# Shaping a minibinder for a MoaD/ThiS family protein

A phenylalanine on a loop marks the binding site on this target, a bacterial MoaD/ThiS family protein. A helical minibinder of 63 residues lies across its ring.

Target sequence: MSVQISIPTVLRRFTGDQTTVALDAANVTEALNSLTAAYPALQKHLFDENGKLRSFVNIYLGEQDVRNLPDKHNTRLEDGAQLTIVPSIAGGLDIPHRSSGGDKGDSDSPLRCAGGQGGVSL

Starting binder: SSDTEDEVVDAAWDAYEELKKEYKANGTIDDKIVDNILKKLAKYGDESKEFVEDIKAQVKKLQ

That phenylalanine is target F56, initially surrounded by W13, Y16, E17 and K20 of binder helix 1. Binder helix 3 runs alongside, touching target V10 and I89. All structures and binding outcomes here come from computation rather than measurement.

Each design adds a mutation to the template, meaning the best design so far, and is compared with it.

## Around target F56 and I89

Binder K20, in helix 1, touches target S55, F56, I89 and L93, hydrogen bonds to the S55 and G91 backbones, and lies near R67. What does K20H do?

Prediction: The design ranks better and becomes the template. In a shifted pose, histidine stays against target S55, F56 and I89 and hydrogen bonds to S55 and the I89 backbone, while binder D10 loses its salt bridge to target K44. A mostly neutral ring may help by supplying polar contacts without repelling the positive target R67.

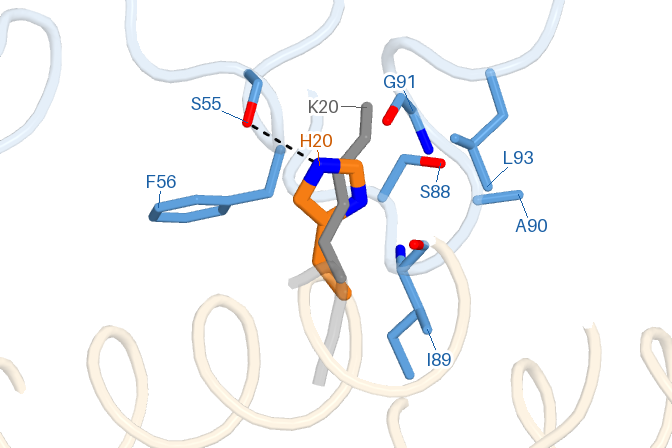
K20H beside target S55, F56 and I89, with the old side chain gray, the new one orange and target residues blue. In every panel, a dashed line is a polar contact in that particular model; the text goes by what most predictions agree on, which may be fewer bonds.

Binder Y16, a turn earlier, rests on target F56 and P87. How does Y16Q fare?

Prediction: Predicted affinity falls, so tyrosine stays. Glutamine keeps target F56 but loses P87, and binder Q58 loses its bond to the P87 backbone. Binder D10 gains polar contacts, but these apparently cannot replace a broad ring lying against nonpolar side chains.

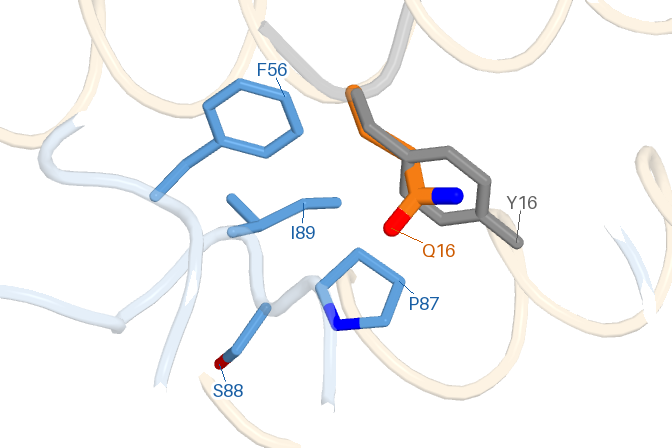
Y16Q near target F56 and P87.

What happens when H20T replaces the binder histidine that bonds to target S55 and lies against F56 and I89?

Prediction: This design ranks worse, and histidine is retained. Threonine still touches target F56 and bonds to the I89 backbone, but loses S55 and the packing against I89. It is probably too short to span the site.

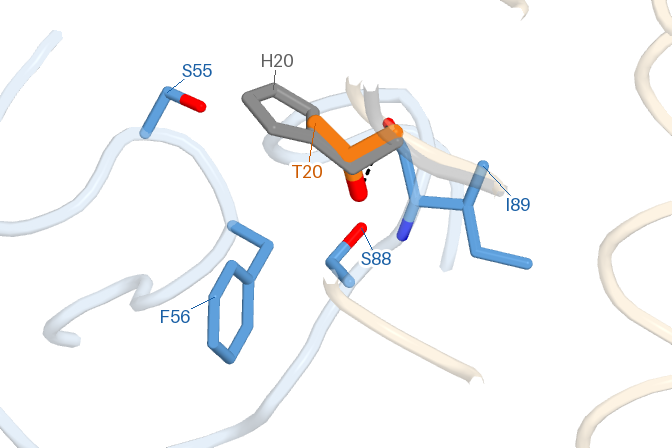
H20T with target S55, F56 and I89.

Binder I29 sits in a loop and only grazes target I89. Does I29L matter?

Prediction: The ranking is about the same, and the template stands. Leucine makes an equally faint contact, so the change in branching probably means little to the target.

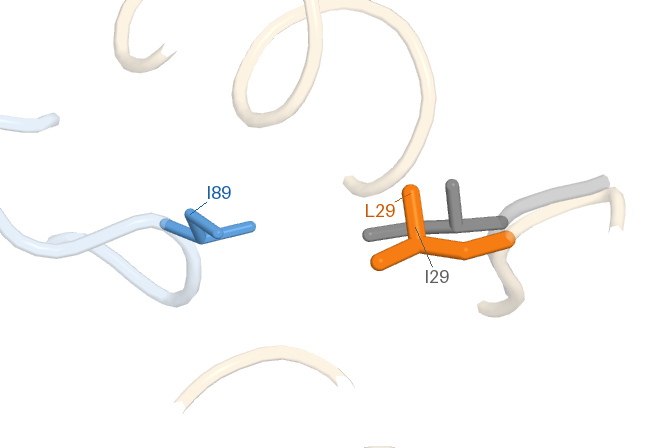
I29L next to target I89.

## Facing target V10, R13 and F14

Early in helix 1, binder V9 presses against target V10 and F14. What follows from V9A?

Prediction: Predicted affinity rises sharply, making this the new template. The pose shifts, and alanine touches target R13 as well as V10 and F14. Its small side chain may let the helix settle more snugly, and alanine also generally favors helices more than valine does.

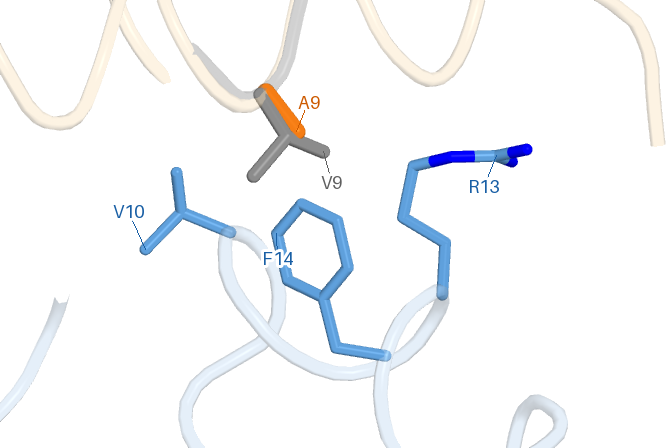
V9A among target V10, R13 and F14.

## The I89 loop and the target's tail

Binder K60, in helix 3, touches V120 near the end of the target chain. What does reversing its charge with K60E do?

Prediction: The predicted effect is neutral, and the mutation is not kept. Glutamate finds no lasting partner, suggesting that the contact with the tail contributes little.

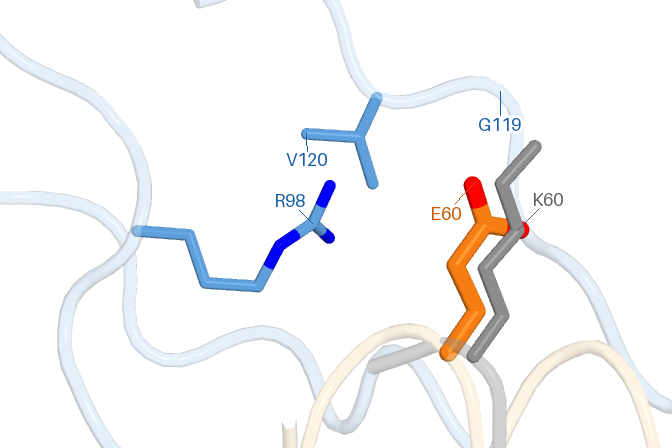
K60E with target R98, G119 and V120.

At the end of helix 3, binder L62 leans on target I89. How does L62K compare?

Prediction: It is predicted to bind far worse, so leucine remains. Lysine leaves target I89 and merely brushes P96. The pose shifts, breaking the salt bridge from binder E5 to target R13 and the bond from binder W13 to the target H45 backbone. Leucine probably provides a hydrophobic anchor that a charged side chain cannot.

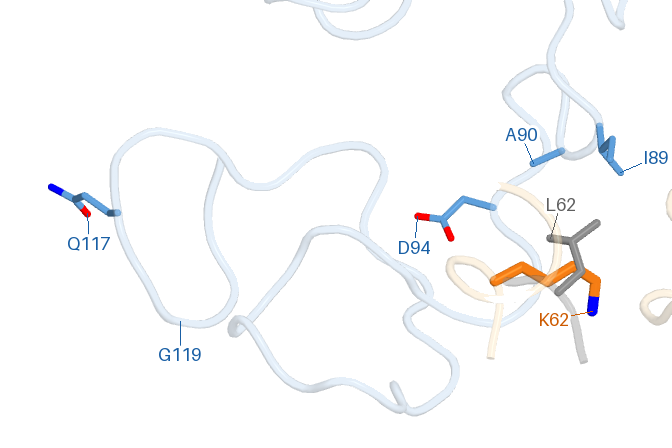
L62K with target I89, A90 and D94.

Binder Q58, also in helix 3, touches target I89 and hydrogen bonds to the P87 and I89 backbones. What is the effect of Q58E?

Prediction: The predicted effect is negative, and glutamine stays. In a shifted pose, glutamate keeps the bond to target I89 and adds one to S88, but loses P87. A likely reason is that glutamine's amide can donate a hydrogen bond to proline's backbone carbonyl, whereas a carboxylate cannot.

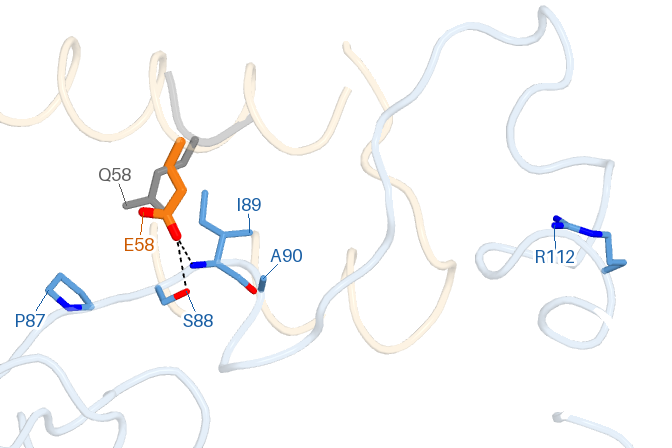
Q58E alongside target P87, S88 and I89.

Binder H20 bridges target S55 and the I89 backbone while touching F56. What does the nonpolar mutation H20V bring?

Prediction: Predicted affinity falls steeply, and the design is dropped. The pose moves, and valine touches target F56 and I89 but hydrogen bonds to neither S55 nor I89. Nonpolar contact alone seems insufficient here.

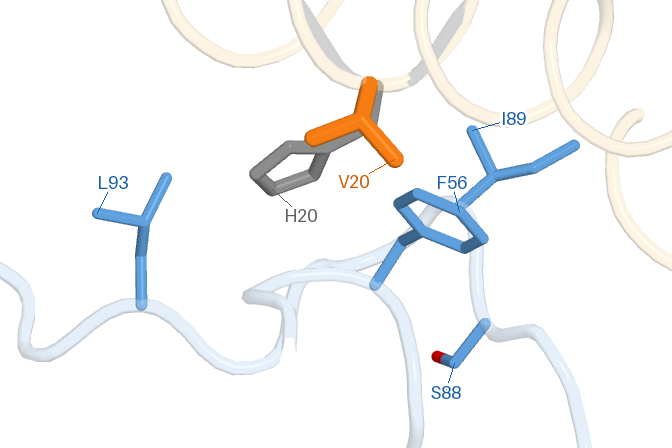
H20V near target F56, I89 and L93.

## Along binder helix 3

Binder E47 has no consistent contact with the target. What comes of E47L?

Prediction: The design is predicted to bind better and takes over as the template. Leucine has no consistent target partner either, so the contacts do not explain the gain.

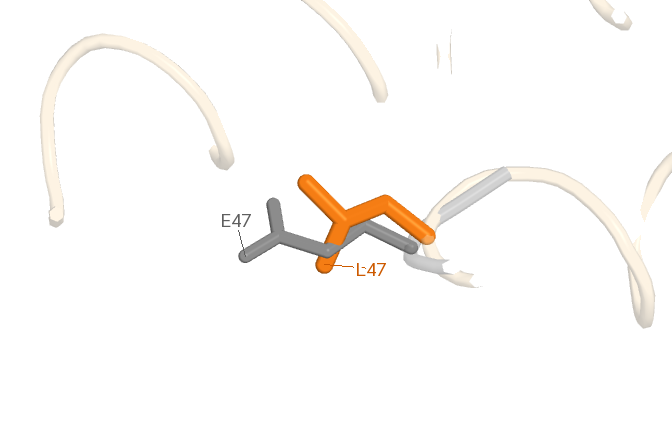
E47L, with no target residue close enough to draw.

Binder F51 covers target T9 and V10. How does F51D rank?

Prediction: It ranks worse, leaving phenylalanine in place. Aspartate touches target V10 but no longer T9. It likely suffers from covering less surface and from placing a charge beside a nonpolar side chain.

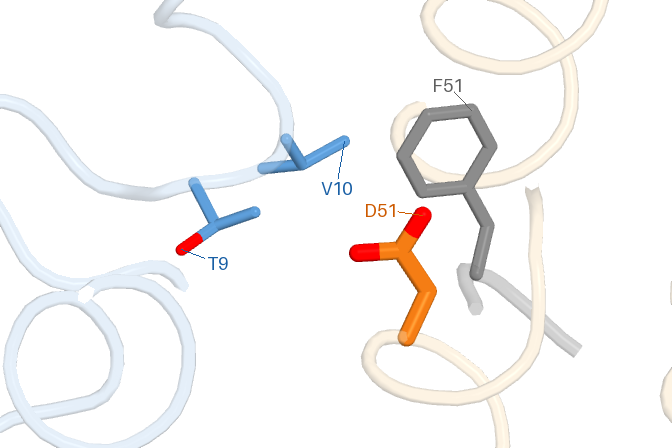
F51D beside target T9 and V10.

In this template, binder L62 contacts target I89 and I95. What does the larger side chain of L62F do?

Prediction: Predicted affinity falls, and leucine is again retained. Phenylalanine keeps target I89 and I95 and adds A90, so wider contact is no guarantee of improvement. Together with L62K, this suggests that the position needs a suitable shape as well as hydrophobicity.

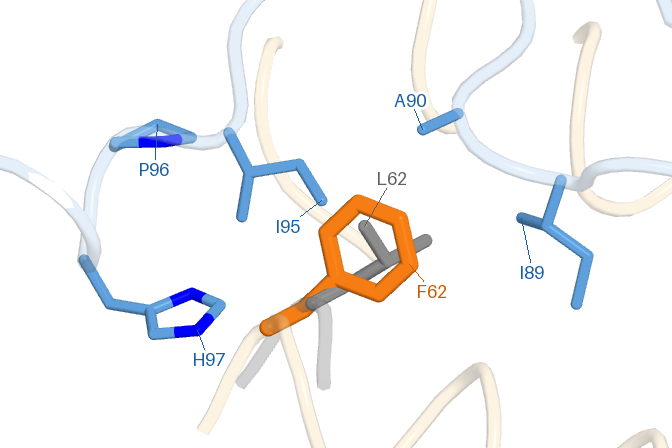
L62F with target I89, A90 and I95.

Next door, binder K61 skims target I95 and P96. Does K61A make a difference?

Prediction: The ranking hardly moves, and the template is unchanged. Alanine retains only a glancing contact with target I95, so the long lysine side chain appears dispensable.

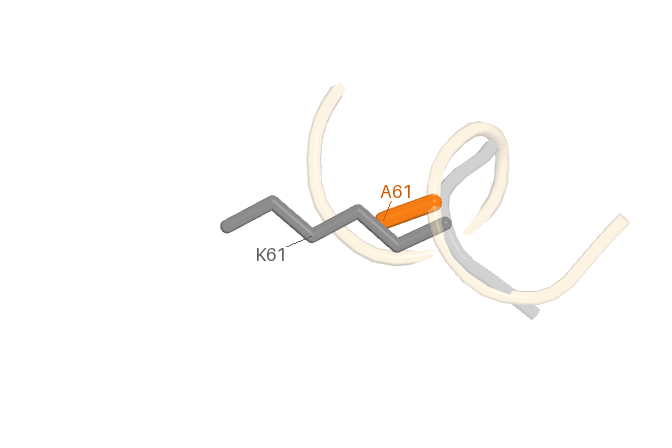
K61A, with no target residue near enough to be shown.

## Binder helices 2 and 1

Binder Y44, in helix 2, makes no sustained contact with the target. What happens when Y44F removes its hydroxyl?

Prediction: Predicted affinity holds about level, and the mutation is not carried forward. Phenylalanine also lacks a target partner, consistent with a position outside the interface.

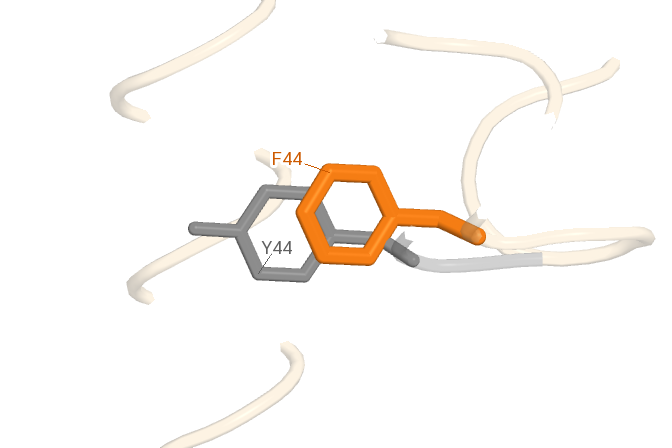
Y44F, with no target residue within drawing range.

In helix 1, binder D10 hydrogen bonds to target H45. How does D10T turn out?

Prediction: It ranks about the same, so aspartate stays. Threonine only grazes target F14 and H45, while binder W13 gains contact with target L46. The lost bond may be worth little, or the new packing may offset it.

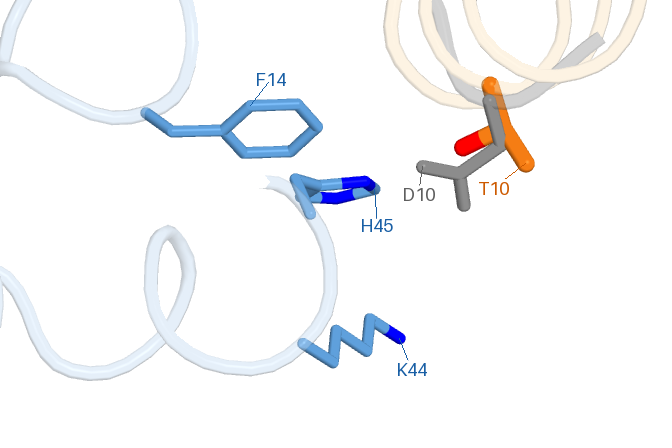
D10T near target F14, K44 and H45.

Binder V8, in the same helix, has no regular target partner. What does V8A do?

Prediction: The predicted effect is negligible, and valine is kept. Alanine makes no regular contact either. This suggests that the benefit of V9A comes from local fit more than from simply adding alanine to the helix.

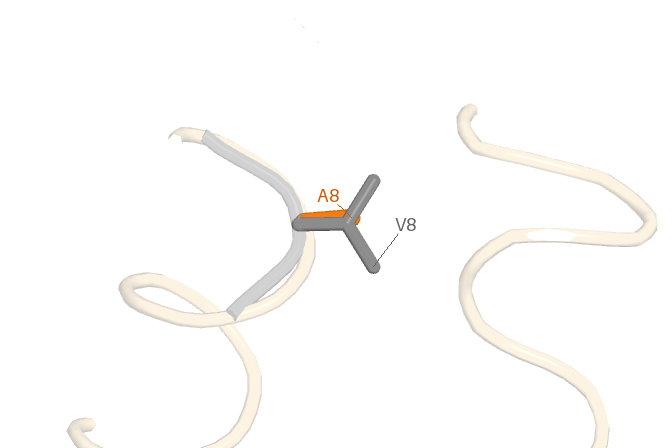
V8A, with no target residue close enough to appear.

Binder H20 still bonds to target S55 and the I89 backbone and touches F56. How does H20T fare in a template that now includes V9A/E47L?

Prediction: It ranks far worse, and histidine remains. Threonine again keeps target F56 and the I89 backbone bond while losing S55. This time binder S2 and E5 also lose their hold on target R13, although binder D10 gains a salt bridge to it. Those distant losses might explain the larger penalty.

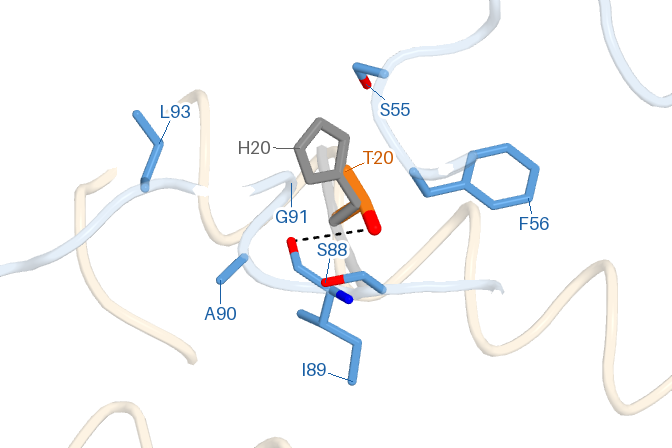
H20T beside target S55, F56, I89 and L93.

## Beside target T9 and V10

Binder E50, in helix 3, lies against target T9 and hydrogen bonds to it. What results from E50T?

Prediction: The design is predicted to bind about as well, and the template stands. Threonine has no persistent target contact. The glutamate's bond may add little because water can satisfy the same polar groups.

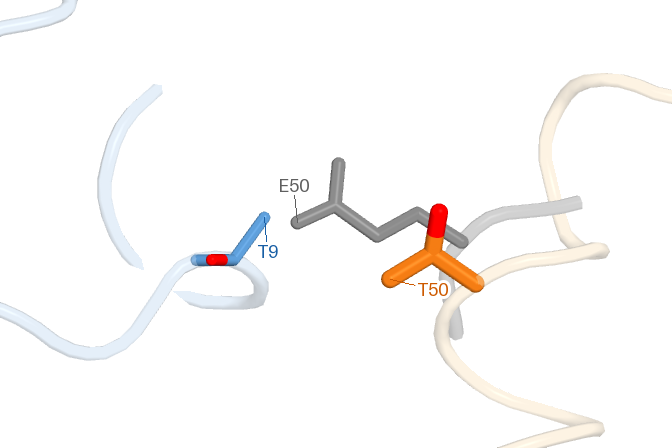
E50T near target T9.

Binder A12, in helix 1, makes only faint contact with target V10. What does lengthening it with A12M do?

Prediction: The predicted effect is strongly negative, so alanine stays. Methionine does rest against target V10, and the contacts alone do not explain the drop. Its bulk may crowd a narrow space.

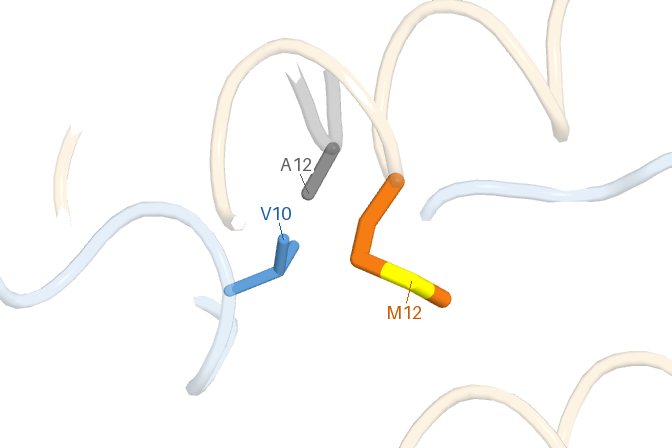
A12M next to target V10.

## The whole interface

The best design overall is V9A/K20H/E47L. It ranks far better than the starting binder, and its interface is predicted with confidence.

Final binder: SSDTEDEVADAAWDAYEELHKEYKANGTIDDKIVDNILKKLAKYGDLSKEFVEDIKAQVKKLQ

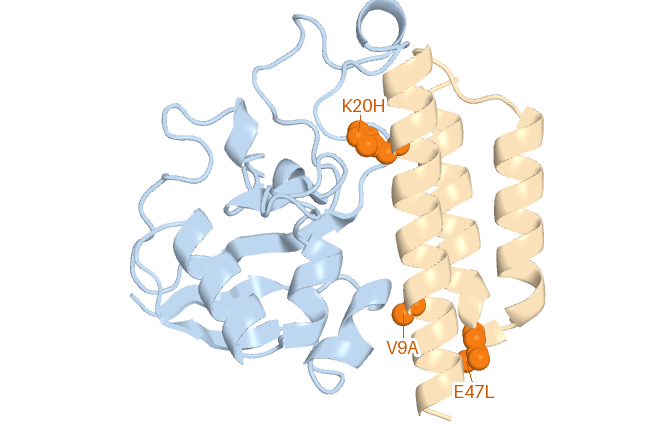
The final complex, with the target pale blue, the binder pale orange and side chains that differ from the start as orange spheres.

What does this target want from a binder? The predictions favor a helix that presents aromatic side chains to target F56 and P87. Binder Y16 does this better than glutamine. Binder W13 also reaches target V10, L11, H45 and V57 and looks central, though no mutation tests it. Near target V10, the favored binder residues are small alanines at 9 and 12 and a broad nonpolar ring at 51.

Around target I89, the predictions favor packing combined with well-matched hydrogen bonds. Binder H20 links target S55 to the I89 backbone, binder Q58 offers an amide to the target P87 and I89 backbones, and binder L62 supplies an aliphatic contact. Leucine is also favored over glutamate at binder 47 for reasons that remain unclear, while the mutations tried at binder 8, 10, 29, 44, 50, 60 and 61 make little difference.

On the binder, the predictions argue against short branched side chains at 20, bulk at 12, acidic residues at 51 or 58, and either lysine or phenylalanine at 62.